# Fitting a nanobody to a radical SAM protein

How do you grip a surface that is both oily and positively charged? The site here, on a radical SAM core domain-containing protein from Thermoprotei, mixes aromatic and aliphatic patches with arginines and exposed loop backbone. A binder must cover the oily parts while leaving the polar groups with partners or water.

Target sequence: MVSRDEYLLVGGWKEVSLVDVLGYSSFTLWLSRCNLRCPWCSNYSLATGRIGKKVKISEIVELVKEAEAFVDYFHVTGGEPTLQVKPLRRLLLRVKSETSLLLSVDTNATIPKAVEELVPILDHIAIDIKAPLSDPRKYAKATGMSERFMKYVLPRIKESVVIASAVPFLELRTTLVPGLISCVDVAKVVEELESLLPPVRGRLVYVVQQFIPYEGVEGPYSEAKATPAEYVKRCAEEVATCSSRFEIYYRTLEEGVQRVRPLKLDACHK

Starting nanobody: QVQLQESGGGLVQPGGSLRLSCAASGTIFDLNFMGWYRQAPGKERELVASIIGEDDTIYAESVEGRFTISRDNVKNTLYLQMNSLKPEDTAMYYCRDESRQSWGQGTQVTVSS

Co-folded model of the target and the binder:
């Protein structure tokens, strides 16, 4: 009963990651299960819950303490961490009280009540915006959900983004996915996010990400080619020309994480 | 039966109540993205209620205040409490696992005087 709240369903961890919190190192924890079924998901067996075991919060805290001297952040990702929000919040508070690490979570933002519970204790949040927020059909395709369902969920994702804007470091990301999510879509996402977000006091970052067919990708994208790195770079450059609010980055296997600055602000093309 | 099985439907008078149950298989334990849909004759299947997080629920406007979705994670069962039933609520009701895109067989609810 009380002891059952002492566990998380964990898929794995990595003691030092350089890729999960933009510009920083982290101890990264992957939680099992996701409420979406993105067809390009790099962790599909984790998302479905085929991989995962119960791990005590106290055990996780000890692992994090062993890495404390080597990293900046404790970062939680996985499938979807907000599905386990109550034990996750407990874990985050333990790490906050017992280490000097900054706290970070990845989320698909579908559960604004969970985001609201986490935001007061987080230093960083990364939100994956899968497609234009105005396009339930494309968002449904990007997430493996029905269009009917996404019409209900999209207002909640927008709510989560607004709540999350209160964190010191907000990172928003979209993956360019061959045949599904193009640079036209990314440009629309950035436009919509700039209109949606209230004034942000902290750091505000947008990342254009390359799709990479990692080992964990299953289904139709397991045989797909990676998004061409030059296309990712050019997309980020175009978006940076049109954005007034975001630090714009792109991430590719070939170049890692790179910041993009606009050359001419009046060259924006719709 | 590996999937989803609904029960609790039936015939009821207007103003009455019913409680639907959906037993989920032991291979699917997470009920956080679970919901109830309904389909009246000649109409498209529509969302009635969904659980999208531990304390986060969605209701169609036509049922809000009258229907309550809930779950029992020990029994791996999703519920729909339907109060103040109207003839317009007459439909086949389906349980759905949104994440796995699976449907139950359905249970008929008929509200008639």
């Amino acid at each position: 009963m009380v002891s059952r709240d002492e566990y998380l369903l964990v898929g794995g961890w990595k003691e030092v990651s350089l890729v999960d919190v933009l510009g920083y190192s982290s101890f990264t924890l992957w939680l099992s299960r996701c409420n979406l079924r993105c067809p390009w998901c790099s962790n599909y067996s984790l998302a479905t819950g085929r991989i995962g075991k119960k791990v005590k919060i106290s055990e996780i805290v000890e692992l994090v303490k062993e890495a404390e001297a080597f990293v900046d952040y404790f970062h939680v990702t996985g499938g979807e961490p907000t599905l386990q929000v109550k034990p996750l919040r407990r874990l985050l508070l333990r790490v906050k009280s017992e280490t000097s690490l900054l706290l970070s979570v990845d989320t698909n933002a579908t559960i604004p009540k969970a985001v609201e519970e986490l935001v007061p204790i987080l230093d960083h949040i990364a939100i994956d915006i899968k497609a234009p927020l105005s396009d339930p059909r494309k968002y449904a395709k990007a997430t493996g959900m029905s269009e009917r369902f996404m019409k209900y969920v999209l207002p909640r994702i927008k709510e989560s983004v607004v709540i999350a804007s209160a964190v010191p470091f907000l990172e928003l990301r979209t993956t360019l996915v061959p045949g599904l999510i193009s640079c036209v879509d990314v440009a629309k996402v950035v436009e919509e996010l700039e209109s949606l977000l209230p004034p942000v006091r902290g750091r505000l970052v947008y990342v254009v990400q390359q799709f990479i067919p990692y080992e964990g990708v299953e289904g139709p994208y397991s045989e797909a080619k990676a998004t061409p790195a030059e296309y990712v770079k050019r997309c980020a450059e175009e978006v940076a020309t049109c954005s007034s609010r975001f630090e714009i980055y792109y991430r590719t296997l070939e170049e890692g994480v790179q910041r993009v600055r606009p050359l001419k602000l009046d060259a924006c093309h719709k | 039966q590996v999937q989803l099985q609904e029960s609790g439907g039936g015939l009821v008078q207007p103003g009455g109540s019913l409680r639907l149950s959906c037993a989920a298989s032991g291979t699917i334990f997470d009920l956080n993205f679970m919901g109830w849909y309904r389909q009246a004759p000649g109409k498209e299947r529509e969302l009635v209620a969904s659980i999208i997080g531990e304390d986060d629920t969605i209701y169609a406007e036509s049922v809000e205040g009258r229907f309550t979705i809930s779950r029992d994670n020990v029994k791996n069962t999703l519920y729909l409490q339907m109060n103040s039933l109207k003839p317009e609520d007459t439909a086949m009701y389906y349980c759905r696992d949104e994440s796995r895109q699976s449907w139950g067989q359905g249970t008929q609810v008929t509200v008639s005087s």

Every structure and effect below comes from a prediction model, with no binding measured. Numbering is sequential along each chain and follows no antibody scheme.

Initially, the nanobody's CDR1 meets target Arg33, Asn35, Leu83 and Phe149. CDR2 lies along the helix bearing target Phe149, Tyr152 and Arg156, while CDR3 hydrogen-bonds to target loops. Each mutant is built on the running best and compared with it, beginning with the starting design.

## p.Asp56Tyr + p.Ile58Glu

In CDR2, Asp56 touches target Lys113 and forms a salt bridge with Arg156, while Ile58 rests against target Tyr152 and Arg156. The predicted effect is negative, and no reliable binding geometry emerges. Losing a charge pair, putting a carboxylate on an aromatic surface, or both could be responsible.

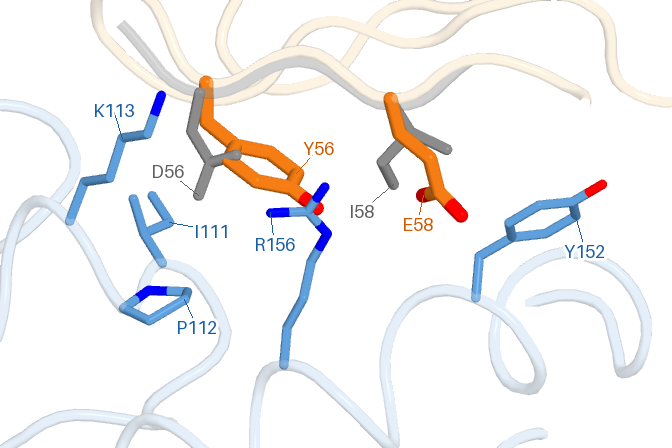
Substitutions p.Asp56Tyr + p.Ile58Glu, laid onto the earlier pose near target Lys113, Tyr152 and Arg156, with old side chains gray, new ones orange and target residues blue. Throughout, dashed lines are the polar contacts of just the one model drawn; only those that persist from model to model count as bonds in the text.

## p.Gly53Ser + p.Thr57Ser

Gly53 of CDR2 only grazes target Ile111, and nearby Thr57 makes a backbone hydrogen bond to target Arg156. The modelled interface improves greatly, making this the running best. Ser53 settles against Ile111, Ser57 nearly lets go of Arg156, and binder Ile58 trades Arg156 for target Phe149. A small side chain may fill space that glycine leaves empty, though either serine could drive the gain.

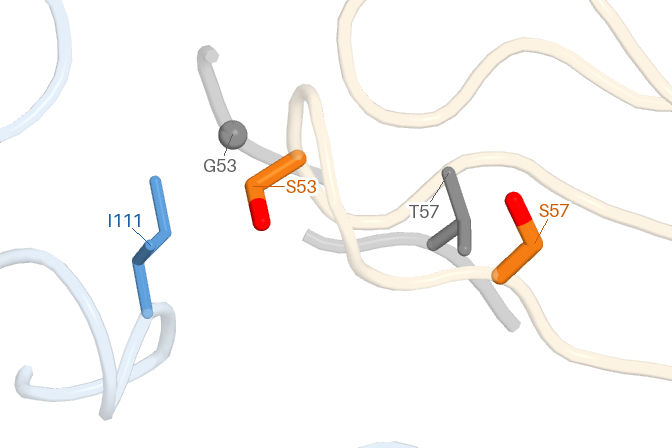
Substitutions p.Gly53Ser + p.Thr57Ser, with target Ile111.

## p.Ile52Asp + p.Arg100Gln

Ile52 in CDR2 leans on target Phe149 and Arg156. Arg100 in CDR3 sits near the like-charged target Arg37. This mutant underperforms badly in silico and cannot be placed with confidence. Stripping water from an aspartate beside Phe149 plausibly costs more than any relief of repulsion returns.

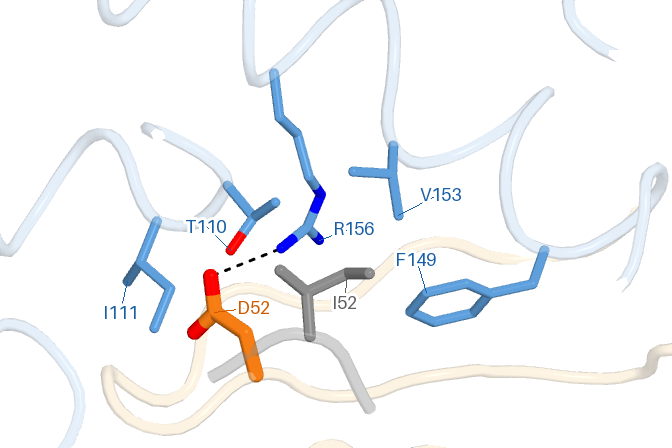
Substitution p.Ile52Asp, with target Ile111, Phe149 and Arg156.

## p.Ile52Leu + p.Ser57Ala

These conservative CDR2 substitutions affect Ile52, against target Phe149 and Arg156, and Ser57, which just brushes Arg156. The pair is computed to be strongly unfavorable, leaving the pose uncertain. The old contacts do not explain so large a loss.

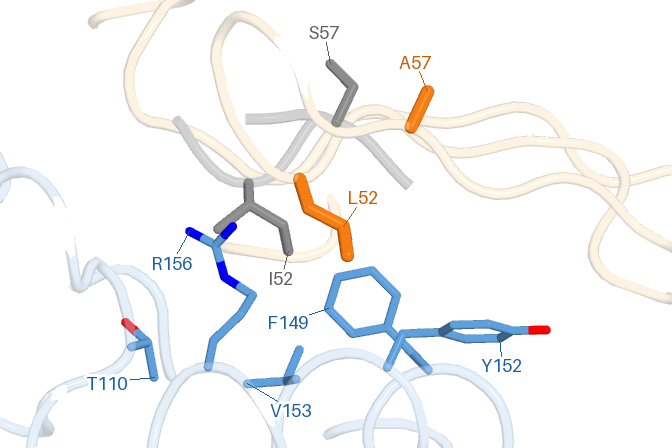
Substitutions p.Ile52Leu + p.Ser57Ala, with target Phe149, Tyr152 and Arg156.

## p.Ser53Asn + p.Ser99Gln

Ser53 lies against target Ile111, and Ser99 in CDR3 hydrogen-bonds to the backbone of target Asn35. Replacing both with amides is expected to reduce affinity sharply. No dependable complex is predicted. Asparagine may fit poorly against Ile111, or glutamine may miss the backbone bond.

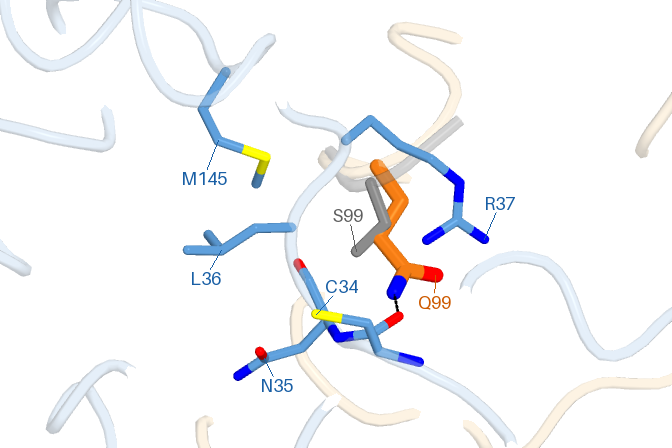
Substitution p.Ser99Gln, with target Cys34, Asn35 and Arg37.

## p.Phe29Glu + p.Asp56Leu

Phe29 of CDR1 lies against target Arg33, while Asp56 touches and pairs with target Arg156. The predicted effect is strongly negative, with no trustworthy pose. Glutamate might seem a natural partner for Arg33, but leucine cannot keep the existing salt bridge, which makes Asp56 a recurring suspect.

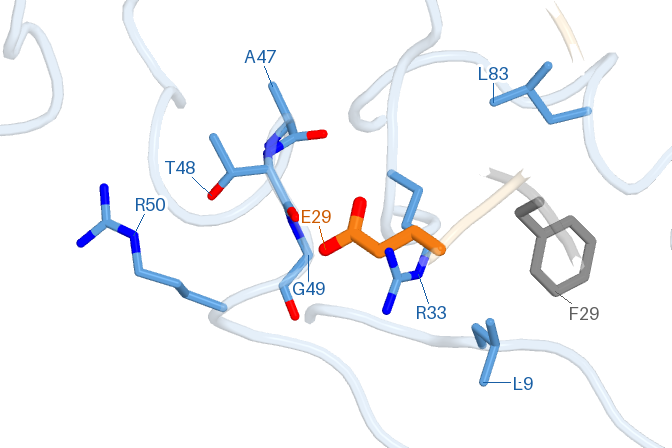
Substitution p.Phe29Glu, laid onto the earlier pose near target Arg33 and Leu83.

## p.Phe33Tyr + p.Gln101Met

The ring of Phe33 in CDR1 nestles among target Asn35, Thr110, Met145 and Phe149. Gln101 in CDR3 hydrogen-bonds to the backbone of target Gly144. The modelled interface deteriorates severely, and the nanobody's position becomes unclear. Tyrosine's hydroxyl may crowd the pocket, and methionine lacks the amide for bonding to Gly144.

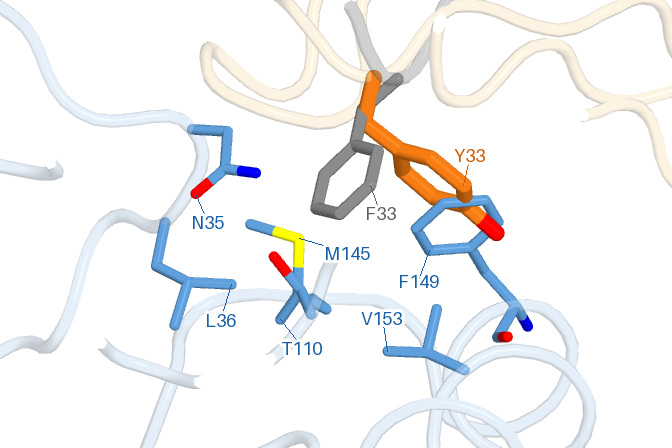
Substitution p.Phe33Tyr, laid onto the earlier pose among target Asn35, Thr110, Met145 and Phe149.

## p.Phe29Gln + p.Ser99Glu

Phe29 covers target Arg33, and Ser99 bonds to the target's Asn35 backbone. The combination is computed to be unfavorable. Gln29 still touches Arg33, while Glu99 forms a salt bridge with it, contacts target Cys34 and Asn35, and makes a backbone hydrogen bond to Arg37. However, binder Phe33 loses target Thr110 and Met145, so the polar gains may come at the expense of packing.

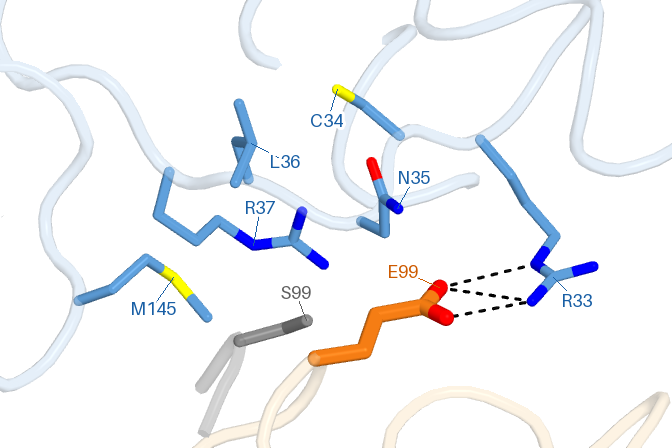
Substitution p.Ser99Glu, with target Arg33, Cys34, Asn35 and Arg37.

## p.Phe29Ser + p.Phe33Gly

Two CDR1 rings are removed: Phe29 from target Arg33, and Phe33 from the pocket between target Asn35 and Phe149. The mutant underperforms in silico. Ser29 gains a backbone hydrogen bond to Arg33, but Gly33 holds no lasting contact. Despite some new contacts elsewhere, binder Ser53 leaves Ile111 and Ser99 loses its Asn35 bond. Emptying the pocket without adequate compensation may be the cost.

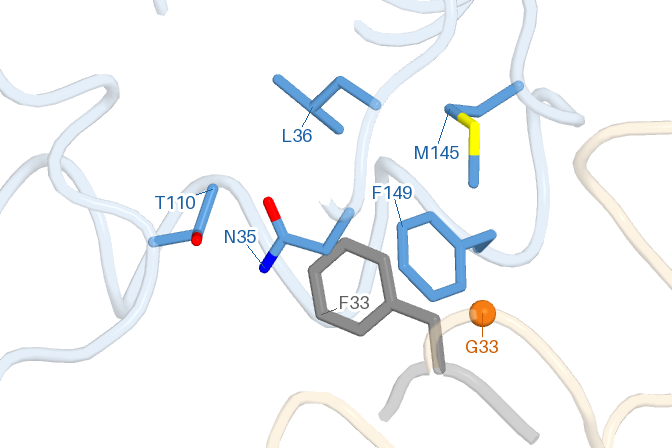
Substitution p.Phe33Gly, with target Asn35, Thr110, Met145 and Phe149.

## p.Phe29Ser + p.Asn32Phe

Within CDR1, Phe29 contacts target Arg33 and Asn32 contacts target Leu83. The predicted effect is positive, and this mutant becomes the running best. Ser29 hydrogen-bonds to Arg33, Phe32 rests on Leu83, and framework Leu47 picks up target Arg148. Each new side chain seems to suit its partner, polar with polar and oily with oily, although their contributions cannot be separated.

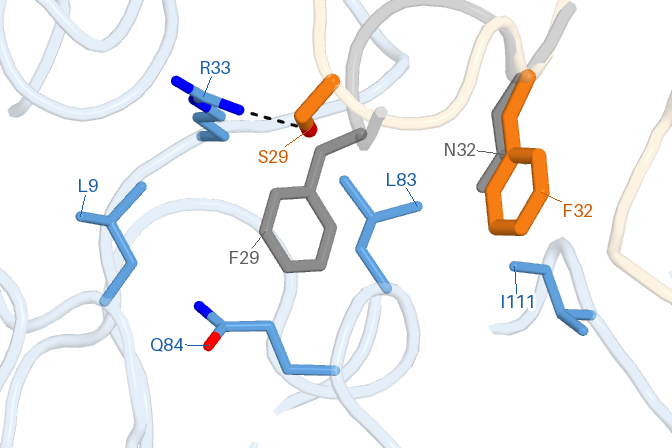
Substitutions p.Phe29Ser + p.Asn32Phe, with target Arg33 and Leu83.

## p.Phe33Ala + p.Gln101Asn

Phe33 now reaches target Val153 as well as its earlier pocket partners, and Gln101 still bonds to target Gly144. Shortening both is expected to reduce affinity substantially. Neither replacement keeps a stable contact, and the nanobody shifts, breaking the Ser29 bond to target Arg33. Asparagine is perhaps too short to reach Gly144, so two anchors go at once.

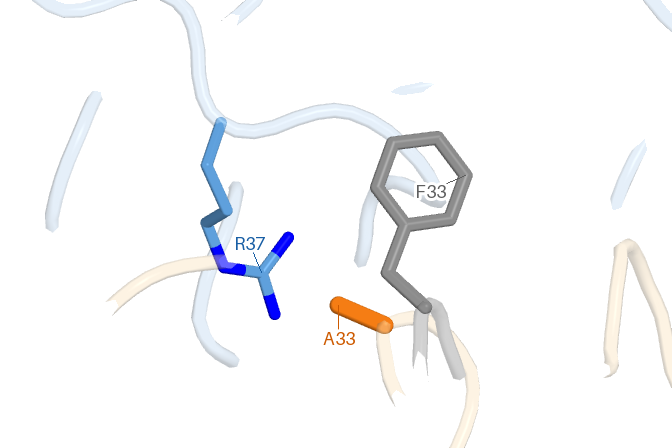
Substitution p.Phe33Ala, with the old binder laid onto the new pose and target Arg37 drawn.

## p.Phe32Leu + p.Ile52Tyr

Phe32 sits on target Leu83, and Ile52 on target Phe149 and Arg156. The modelled interface deteriorates markedly, with no credible pose. Tyrosine may be too bulky at position 52, though the smaller leucine could also cover Leu83 less well.

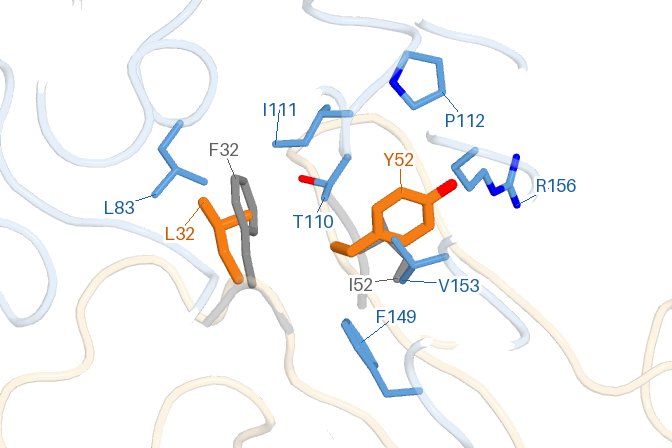
Substitutions p.Phe32Leu + p.Ile52Tyr, with target Leu83, Phe149 and Arg156.

## p.Asp56Leu + p.Arg100His

Asp56 pairs with target Arg156, whereas Arg100 faces a like charge in target Arg37. These substitutions are computed to be highly unfavorable, and the placement is unresolved. Every mutant lacking Asp56 has now lost ground, suggesting that its salt bridge matters, though it is never changed alone.

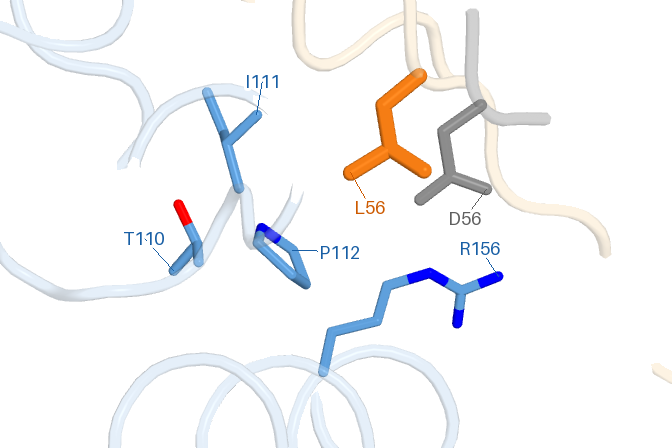
Substitution p.Asp56Leu, with target Ile111 and Arg156.

## p.Ile52Leu + p.Tyr59Val

Ile52 contacts target Phe149 and Arg156, while Tyr59 of CDR2 skims target Tyr152. The predicted effect is roughly neutral, and the running best stays. Leu52 keeps both partners, and Val59 has no persistent contact. Leucine is therefore tolerable here, so its earlier setback may reflect the accompanying p.Ser57Ala or the different CDR1.

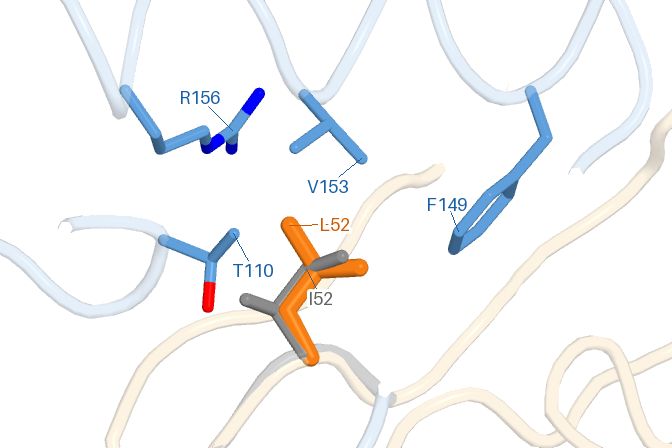
Substitution p.Ile52Leu, with target Phe149 and Arg156.

## p.Phe33Asn + p.Tyr59Phe

Phe33 occupies the pocket beside target Met145 and Phe149, and Tyr59 lightly touches target Tyr152. This pair is expected to reduce affinity. Asn33 bonds to the target's Asn35 backbone and retains Phe149, while Phe59 stays clear of the target. The pose moves, giving binder Asp55 a salt bridge to target Lys86 but costing the Ser29 bond and the Ser53 contact. The amide apparently replaces only part of the ring's packing.

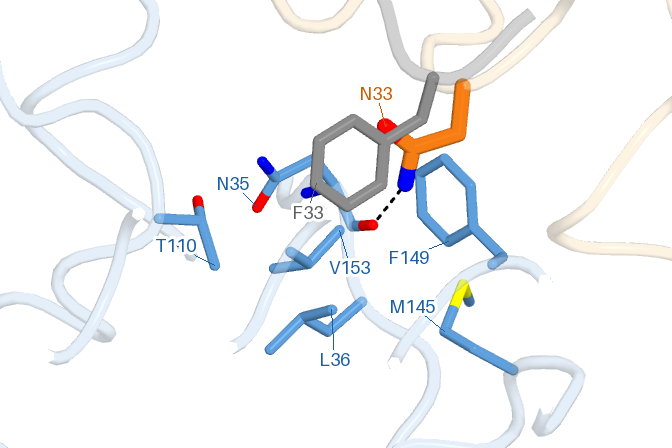
Substitution p.Phe33Asn, with target Asn35, Met145 and Phe149.

## p.Phe32Tyr + p.Ser99Arg

Phe32 covers target Leu83, while Ser99 touches target Asn35 and bonds to its backbone. In silico, the mutant underperforms. Tyr32 keeps Leu83. Arg99 bonds to the backbone of target Cys34 and stretches across Asn35, Arg37 and Met145, close to the positive charge of Arg37. Binder Phe33 loses target Thr110 and Val153, hinting that ring and arginine compete for room, though the added hydroxyl could also hurt.

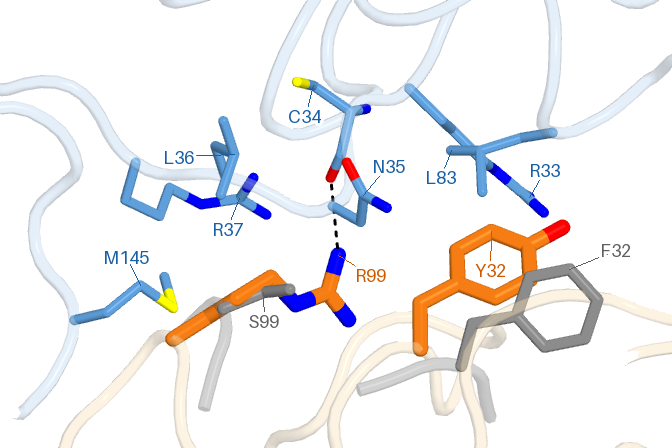
Substitutions p.Phe32Tyr + p.Ser99Arg, with target Cys34, Arg37, Leu83 and Met145.

## p.Phe33Ala + p.Ser99Arg

Phe33 and Ser99 both contact target Asn35, with the ring extending to target Thr110, Met145, Phe149 and Val153. The modelled interface improves, giving a new running best. Ala33 makes only glancing contacts. Arg99 again bonds to the Cys34 backbone and now covers target Leu36 too, while binder Asp30 gains a salt bridge with target Arg33.

Each substitution has already appeared in a losing mutant on this same background. Their success together suggests that alanine makes room and arginine makes up for the lost packing, despite the nearby charge of Arg37.

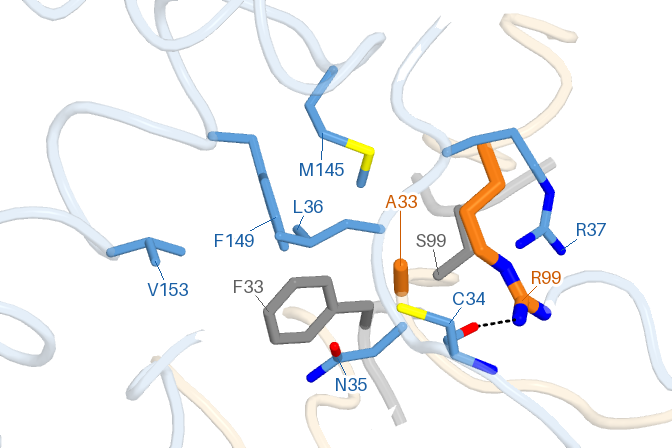
Substitutions p.Phe33Ala + p.Ser99Arg, with target Cys34, Asn35, Leu36, Arg37 and Met145.

## The resulting design

The overall best carries p.Phe29Ser + p.Asn32Phe + p.Phe33Ala + p.Gly53Ser + p.Thr57Ser + p.Ser99Arg. It far outperforms the start in silico, with a confidently predicted interface.

Final nanobody: QVQLQESGGGLVQPGGSLRLSCAASGTISDLFAMGWYRQAPGKERELVASIISEDDSIYAESVEGRFTISRDNVKNTLYLQMNSLKPEDTAMYYCRDERRQSWGQGTQVTVSS

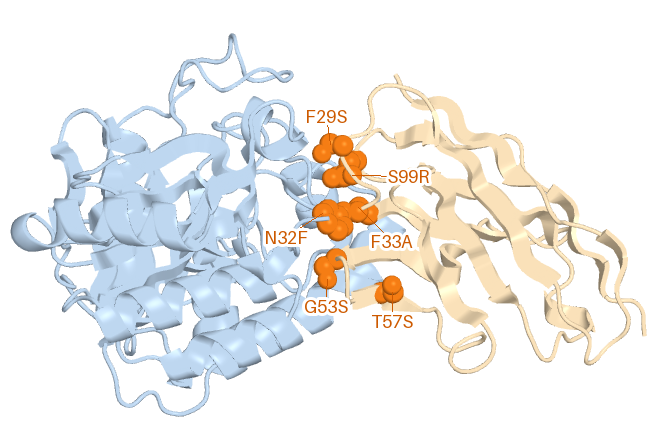
The whole final complex, with the target pale blue, the binder pale orange and side chains that differ from the start as orange spheres.

## What this target wants

The predictions favor nonpolar cover for the target's Phe149 and Tyr152 patch, supplied by binder Leu47, Ile52 and Ile58. Position 52 appears to suit a medium aliphatic side chain, and position 32 a phenylalanine over target Leu83. Small serines at 53 and 57 arrive together with the largest predicted gain.

Around this patch, acidic binder residues meet target cations: Asp30 with Arg33, Glu44 with Arg148, Glu54 with Arg4, Asp55 with Lys86 and Asp56 with Arg156. Hydrogen bonds complete the modelled interface, from binder Ser29 to target Arg33, Tyr37 and Glu98 to Ser146, and Gln101 to Gly144. Binder positions 33 and 99 are best chosen together: phenylalanine with serine is workable, and alanine with arginine is favored.

Because all substitutions come in pairs, the cautions are inferences. The predictions argue against removing Asp56 or Gln101, putting aspartate or tyrosine at 52, keeping the ring at 33 alongside a long side chain at 99, and shrinking that ring with nothing to take over its contacts.